The target was an HTH asnC-type domain-containing protein from Pseudonocardiaceae: MDHIDVAILRELQRDARVLNKDLAAKVGVAQSTALERVRSLRRRGVVTGVHADVDLAALGRSLQVLVSIRLRGGGVRDKLAFAEQLAAQPEVVRVLHLSGPDDVLAHVAVPGAEHLRAFLADRVSTRPEVLSLRTTLLFAELARKEQVPLGRRAQDPVQEPAQDPAQR

The starting design was an 87-residue minibinder: PSEAEILKGEIAELEQLIAEVEADLVRLKAIQKDLTAKVEDGGSPDYEEAVFWLKPVIEMYDLAAIDAELARDKREKVVAEREAALS

Modelled complex:
């Protein structure tokens, strides 16, 4: 990925509706170059999609929680299948499949505690593969939307040995 | 003690916890109602701050009740399954 691709990627993440002519001007390339680079980024799967961000509170879903779920044994594929089925539920914003000790972490957003209780009882806790679950109130989700390749971090190669014998 | 006796003891502990949390929720919601009325009557920054912080406290109690209820329900199901298997 060259510096032109990175600059285009950055601008698309700031505003995915940017006109190609404006994108080309911002990056400093011809419009045909910007168009081909955008198409290439999509074709290679670097840009996986374009979506609106939605304010969940505006949808009446102001109670937001993290649900940590421990699953009965079985393989990674069985646990992933559980996570996929959970992610299909309308109450669920996002699901993470984890190495442990909890197997699944779900971000859930609902109108209130009554809805949360029914959802967890009917769709999660009744399932025989669920050993336990725990809810944690989510105060805030902070996310950086602009993702680009990282440069190499600076490293200290070698420090001088400690000169004080008491430090050994 | 048998597995069923251990689980029944845990169920009783969870039922006591649920009752205590629900009683606290009743009290907290009453306080919330009173403070909200004071804010509406020309409240002060102190009353507004108290209402603001009371909301997440009530939500945390709601979650504690939900966790305890689901933990009790799971144990009740295991006890019922084990007793059915023995008969």
């Amino acid at each position: 990925m060259d510096h032109i691709d990175v600059a285009i990627l950055r601008e698309l993440q700031r505003d995915a509706r940017v006109l190609n002519k404006d994108l080309a001007a911002k990056v400093g390339v011809a419009q045909s170059t910007a168009l081909e680079r955008v198409r290439s980024l999509r074709r290679r799967g670097v840009v996986t999609g374009v979506h609106a961000d939605v304010d969940l509170a505006a949808l009446g879903r102001s109670l937001q929680v993290l649900v940590s779920i421990r699953l009965r044994g079985g393989g990674v594929r069985d646990k992933l299948a559980f996570a996929e089925q959970l992610a299909a539920q309308p109450e669920v914003v996002r699901v993470l499949h984890l190495s442990g000790p909890d197997d699944v972490l779900a971000h859930v957003a609902v109108p209130g505690a009554e809805h949360l209780r029914a959802f967890l009882a009917d769709r999660v806790s009744t399932r025989p593969e669920v050993l336990s679950l725990r809810t944690t109130l989510l105060f805030a989700e902070l996310a950086r939307k602009e993702q680009v390749p990282l440069g190499r971090r600076a490293q200290d190669p070698v420090q001088e040995p400690a000169q004080d014998p008491a430090q050994r | 003690p048998s597995e069923a006796e251990i689980l029944k003891g845990e169920i009783a502990e969870l039922e006591q916890l649920i009752a205590e949390v629900e009683a606290d929720l009743v009290r907290l919601k009453a306080i919330q109602k009173d403070l909200t009325a004071k804010v509406e009557d020309g409240g002060s920054p102190d009353y507004e701050e108290a209402v603001f912080w009371l909301k997440p406290v009530i939500e945390m109690y709601d979650l504690a009740a939900i966790d305890a209820e689901l933990a009790r329900d799971k144990r009740e199901k295991v006890v019922a399954e084990r007793e059915a298997a023995l008969s």

The site combined target strands carrying Leu63, Val65 and Leu133 to Leu137 with a target helix carrying Ala113, Leu116, Arg117 and Leu120. The binder laid its second helix across this largely hydrophobic surface. All structures here were predicted, and every binding outcome was computed from their interfaces rather than measured. Substitutions always refer to the binder, as do residues not identified as the target's.

The first mutant was p.Leu63Met + p.Glu69Gln + p.Leu70Tyr. Leu63 had rested on target Val65 and Thr135 to Leu137, Glu69 had paired with target Arg117, and Leu70 had met target Leu120, Ala121, Ser125 and Leu133. Predicted binding was far weaker, with no reliable placement of the binder. Disturbed packing and a lost charge pair were both plausible causes.

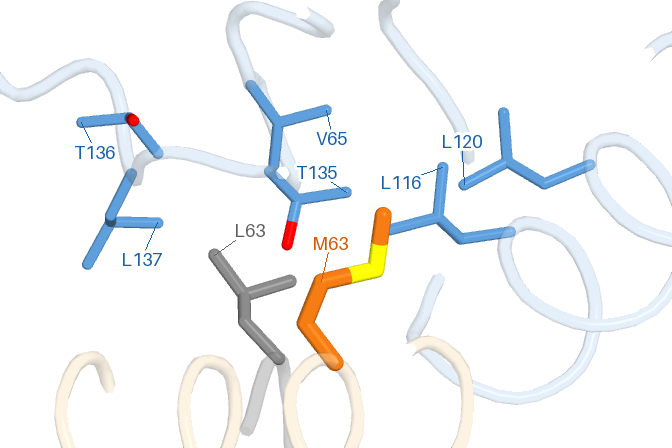
The p.Leu63Met substitution is overlaid on the parent's pose, with the old side chain gray, the new one orange and target residues, including Val65 and Leu137, blue. In every panel, a dashed line is a polar contact in that particular model; the description keeps to bonds found in a majority of the models.

On its own, p.Leu63Phe replaced the leucine lying against the target strands. The modelled interaction got much weaker, and the pose became uncertain. A rigid aromatic ring probably suited this spot less well than the smaller, branched leucine.

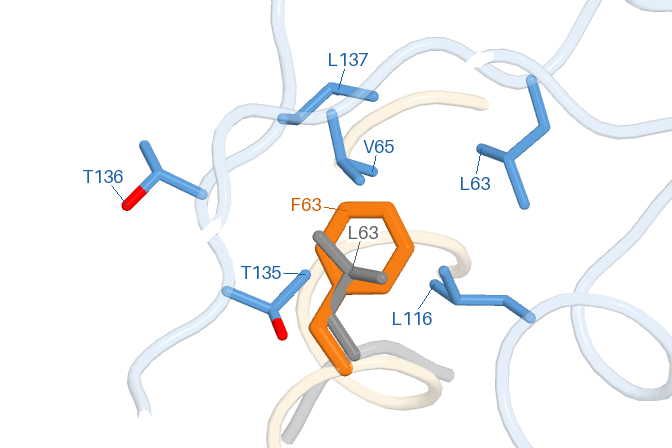
The p.Leu63Phe site is shown with target Val65, Leu116 and Leu137.

Next, p.Lys74His changed a lysine that hydrogen-bonded to the target backbone at Ser125, Arg127 and Val130. This was expected to reduce affinity. His74 only grazed target Leu131, and Leu70 lost contact with target Ser125. Histidine presumably lacked the reach and positive charge that let lysine engage backbone carbonyls.

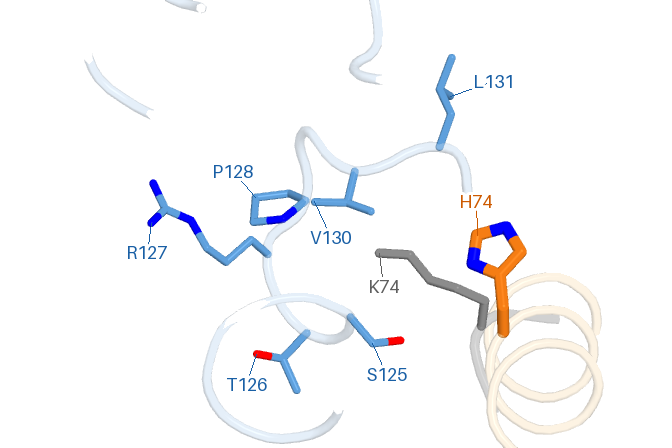
Target Ser125, Arg127, Val130 and Leu131 are drawn around p.Lys74His.

In p.Met60Phe + p.Ile66Gln + p.Asp73Tyr, the methionine had touched target Leu137, the isoleucine had covered target Ala113, Leu116 and Arg117, and the aspartate had no lasting partner. The mutant was predicted to bind far more weakly and could not be placed with confidence. A polar amide on the target helix's nonpolar face may have contributed.

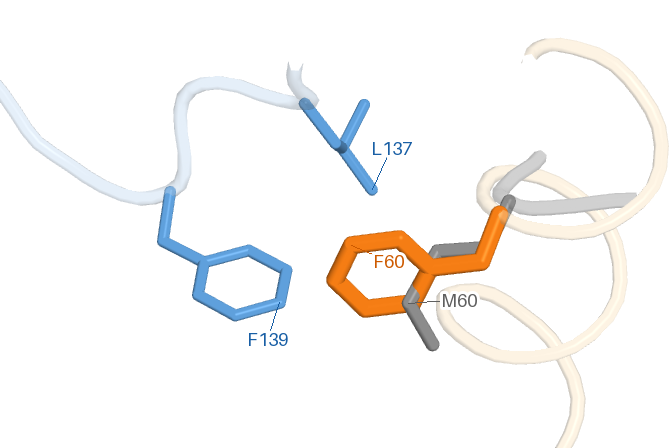
An overlay on the parent's pose shows p.Met60Phe near target Leu137 and Phe139.

The combination p.Glu59Tyr + p.Asp62Glu + p.Leu63Phe altered the strand-facing leucine along with Glu59, which lay on target Leu63 and Leu137, and Asp62, which met target Ala113. Predicted binding was weaker. Tyr59 and Glu62 kept those partners, Phe63 additionally reached target Leu63 and Leu116, and Pro56 found target Phe139. However, Met60 left target Leu137 and Ile66 left target Leu116. The ring at 63 could therefore fit, but perhaps at its neighbours' expense.

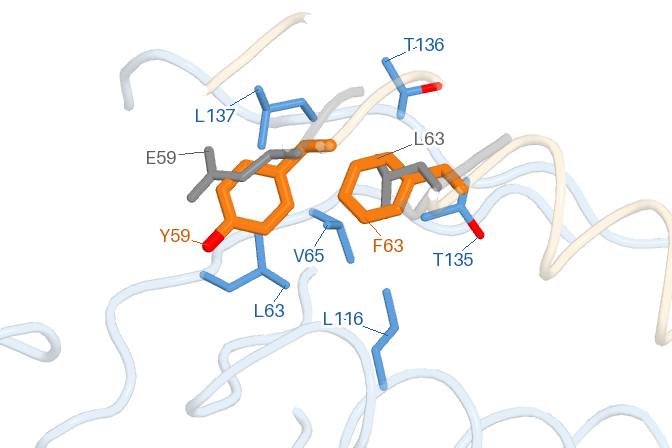
Both p.Leu63Phe and p.Glu59Tyr appear with target Leu63, Val65, Leu116 and Leu137.

With p.Glu59Met + p.Asp67Glu + p.Asp73Trp, changes to the leucine-facing Glu59 and the unpartnered Asp73 accompanied one at Asp67, which touched target Arg134 and hydrogen-bonded to the backbone and side chain of target Thr135. The set was predicted to be very harmful and gave no dependable pose. Hydrogen bonds demand precise geometry, so glutamate's extra carbon was one suspect.

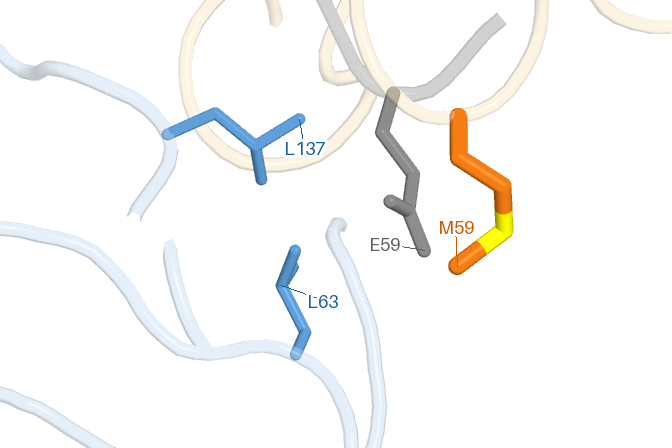
Target Leu63 and Leu137 accompany p.Glu59Met, superimposed on the parent's pose.

The mutant p.Glu59Lys + p.Glu69Pro + p.Leu70Phe replaced residues whose target partners included Leu137, Arg117 and Leu120, respectively. It was expected to reduce affinity sharply, and its position on the target was unresolved. Proline lacks the amide hydrogen that a helix needs and may have distorted this one, though its effect was not isolated.

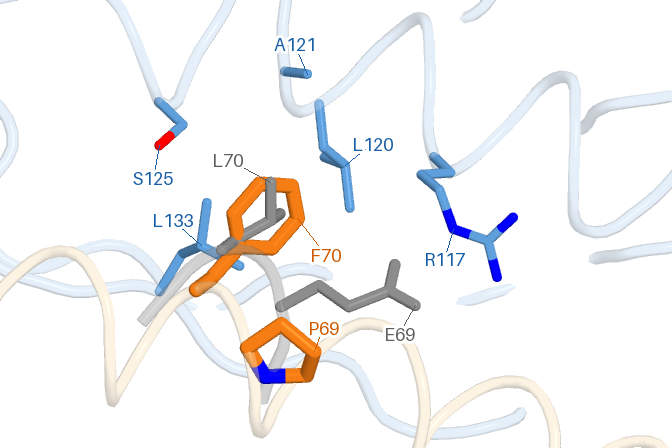
The view shows p.Leu70Phe and p.Glu69Pro with target Arg117, Leu120 and Leu133.

Then p.Leu63Met + p.Glu69His + p.Asp73Ile revisited the leucine on the strands, the salt bridge to target Arg117 and the free aspartate. The modelled interaction got far weaker, leaving no trustworthy contacts. As in the first mutant, a flexible methionine arrived while an acid was lost, and either could have mattered.

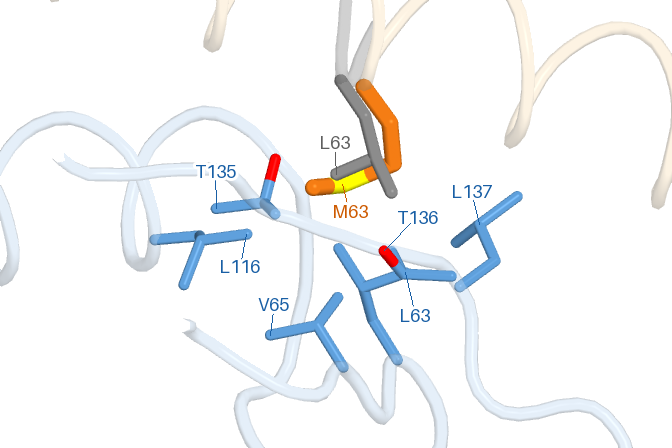
Target Val65, Thr135 and Leu137 are shown beside p.Leu63Met.

The single substitution p.Glu59Tyr exchanged the glutamate resting on target Leu63 and Leu137. This mutant was predicted to bind more tightly and replaced the starting design as the parent. Tyrosine touched the same leucines, so the contacts alone did not explain the gain. Its ring may have covered them better in this particular background.

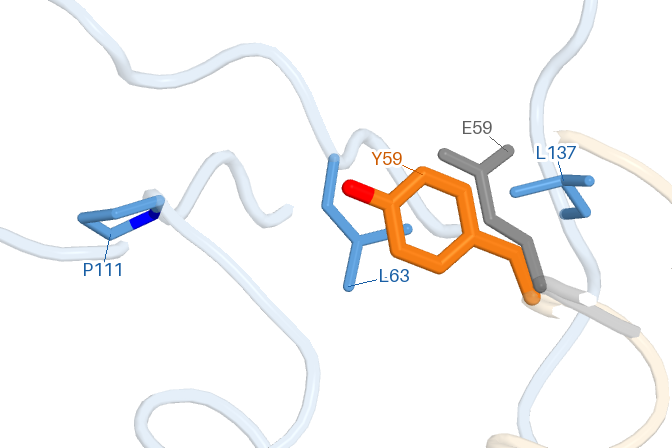
The p.Glu59Tyr site appears with target Leu63, Pro111 and Leu137.

On that parent, p.Ile66Gln + p.Asp67His + p.Lys74Asn changed the isoleucine against target Leu116 and Arg117, plus the aspartate and lysine bonded to the target backbone. Predicted binding was much weaker, and no convincing complex emerged. Nonpolar packing and hydrogen bonding may have suffered together.

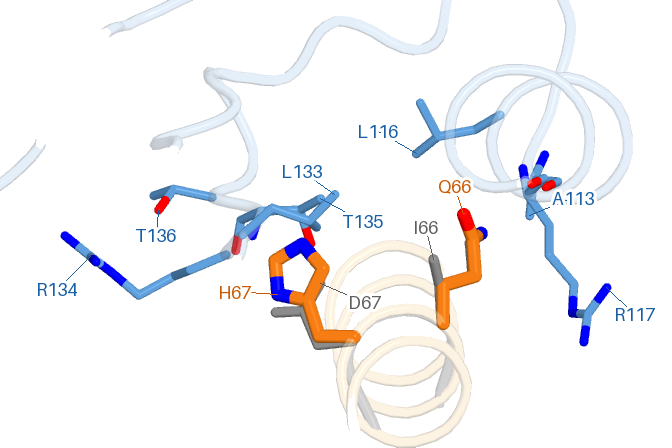
Laid onto the parent's pose, p.Asp67His and p.Ile66Gln appear with target Leu116, Arg117 and Thr135.

The substitutions p.Ile31Leu + p.Gln32Arg + p.Arg82Tyr, two in the first helix and one in the second, involved residues with no consistent target contact. They were expected to enhance affinity, and all were carried into the new parent. The new side chains also stayed off the target, but Glu10 in the first helix gained a salt bridge to target Arg72 and contact with target Leu131. The effect was probably indirect, perhaps through the way the helices sat together, and no single substitution could be credited.

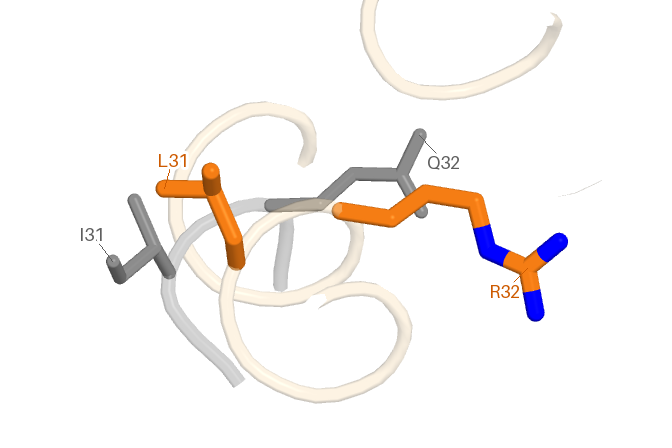
The earlier binder is laid onto the new pose at p.Ile31Leu and p.Gln32Arg, with no target residue near enough to draw.

Another first-helix residue without a steady partner was changed by p.Asp34Thr. This was predicted to be harmless but no real help, so the parent was kept. Thr34 likewise stayed clear of the target, which probably explained the indifference.

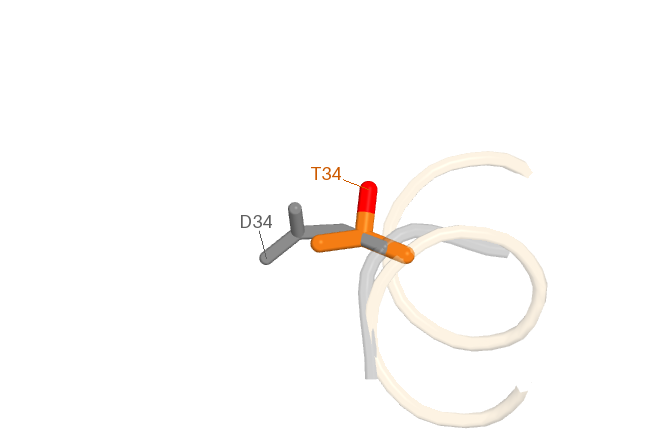
The p.Asp34Thr site is shown with no target residue in range.

In p.Glu10Asp + p.Leu63Asn + p.Ile66Asp, the glutamate had paired with target Arg72, while the leucine and isoleucine had shared target Leu116 among their partners. The mutant was predicted to bind far more weakly and lacked a well-defined pose. Burying polar groups against hydrocarbon is costly, and the shorter acid at 10 may also have strained its salt bridge.

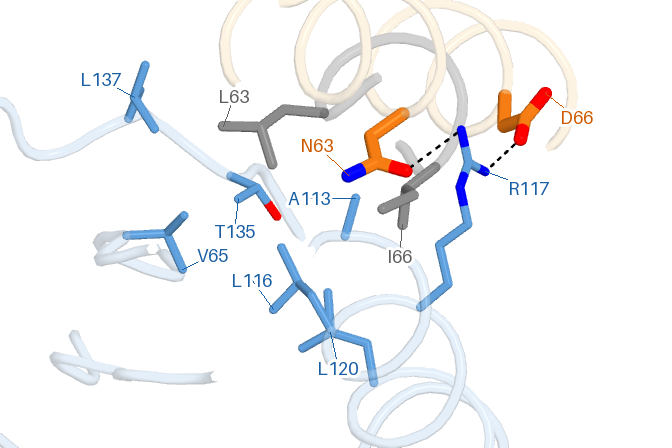
Target Val65, Leu116 and Arg117 are drawn with p.Leu63Asn and p.Ile66Asp.

The mutant p.Ile66Leu + p.Leu70Arg + p.Lys74Gly altered successive helical turns, which had met target Leu116 and Arg117, the patch around target Leu120, and the target backbone near Arg127. The modelled interaction got much weaker. The binder shifted, Leu66 and Gly74 held no steady contacts, and Arg70 merely brushed target Ser125. Tyr59 also left target Leu63, Asp62 left target Ala113, and binder Leu63 lost its backbone hydrogen bond to target Thr135. Charge on a nonpolar patch and removal of the lysine were likely contributors.

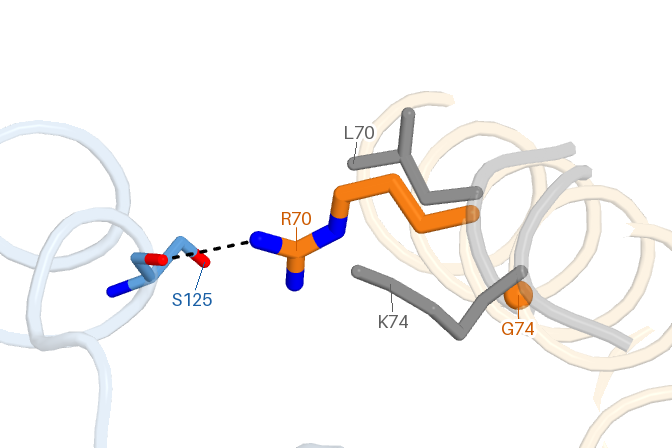
With the parent laid onto the new pose, p.Leu70Arg and p.Lys74Gly appear near target Ser125.

Next came p.Ser44Asn + p.Tyr59Glu + p.Lys77Thr. Tyr59 had lain on target Leu63 and Leu137, whereas Ser44, in a loop, and Lys77 had no stable partners in this parent. Predicted binding was essentially unchanged, and the parent stayed. Glu59 touched the same leucines. Tyrosine's earlier advantage may have depended on background, or the other substitutions may have offset its loss.

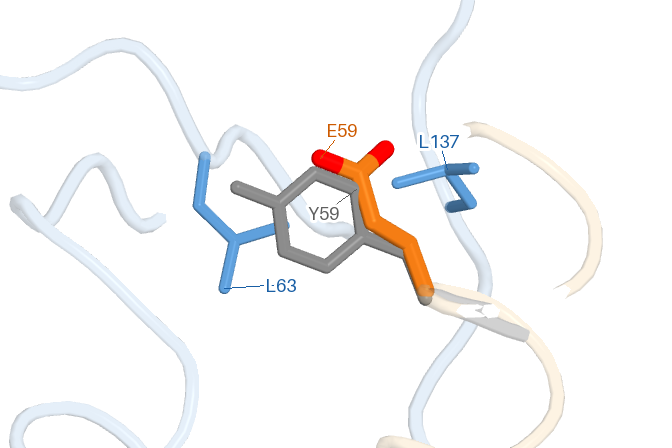
Target Leu63 and Leu137 are shown next to p.Tyr59Glu.

With p.Asp24Tyr + p.Ile66Asp + p.Glu81Phe, the isoleucine on the target helix was replaced along with acids that formed salt bridges to target Arg134 and Arg72, respectively. This was expected to reduce affinity greatly, and the binding mode became unclear. Lost charge pairs, a carboxylate beside target Leu116, or both could have been responsible.

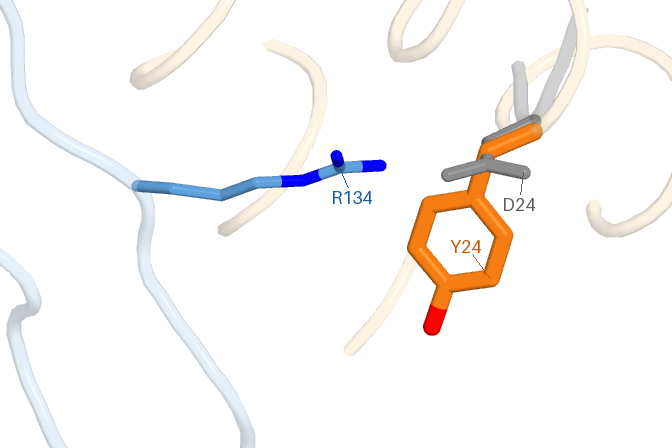
An overlay on the parent's pose shows p.Asp24Tyr by target Arg134.

The set p.Leu14Phe + p.Ile66Tyr + p.Leu70Arg exchanged aliphatic residues whose target partners included Leu131, Leu116 and Leu120, respectively. It was predicted to be strongly harmful, with no credible arrangement of the two chains. Larger side chains may have crowded the interface, and arginine again brought charge to a nonpolar position.

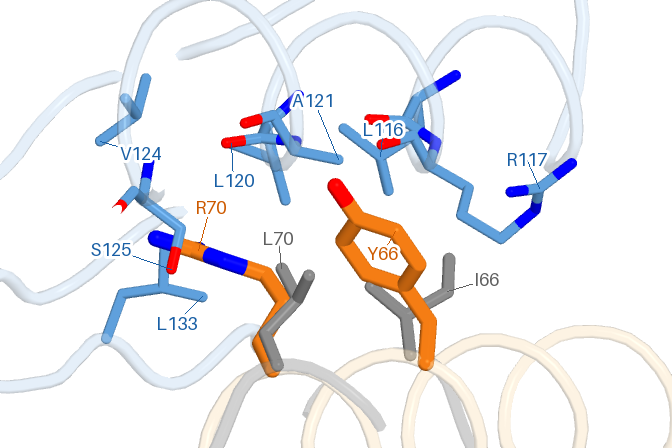
Superimposed on the parent's pose, p.Leu70Arg and p.Ile66Tyr appear with target Leu116, Arg117, Leu120 and Leu133.

The best design carried p.Ile31Leu + p.Gln32Arg + p.Glu59Tyr + p.Arg82Tyr, with a confidently modelled interface and far stronger predicted binding than the start: PSEAEILKGEIAELEQLIAEVEADLVRLKALRKDLTAKVEDGGSPDYEEAVFWLKPVIYMYDLAAIDAELARDKREKVVAEYEAALS

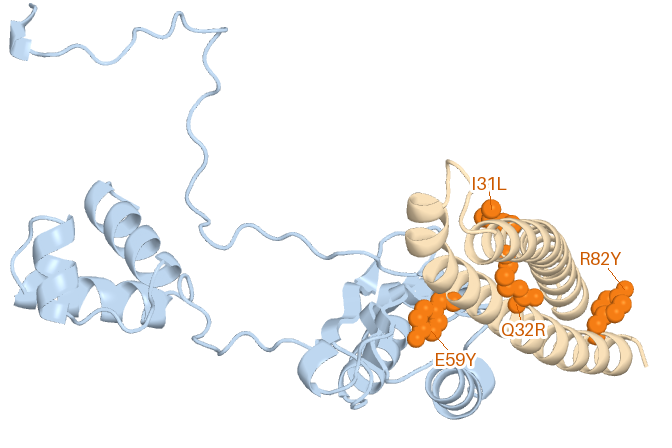
The whole final complex shows the target in pale blue, the binder in pale orange and the substituted side chains as orange spheres.

For this target, the predictions favored a helix presenting branched aliphatic side chains: Leu63 on the target strands, Ile66 on the target helix and Leu70 by target Leu120 and Leu133. Alongside these, they favored a short acid at 67 for target Thr135 and a long lysine at 74 for the target backbone. Only the preferences at 63 and 74 were supported by single substitutions, the others being inferred from combinations. Nearby, tyrosine at 59 was predicted to be helpful over target Leu63 and Leu137, though not indispensable.

The favored design also faced the target's arginines with acids: Glu10 and Glu81 at target Arg72, Glu13 at target Arg70, and Glu20 and Asp24 at target Arg134. Substitutions away from the contact surface could improve predicted binding too. The predictions disfavored mutants that put aromatic, polar or charged side chains at 63, 66 or 70, replaced Asp67 or Lys74, or introduced proline midway along the binding helix.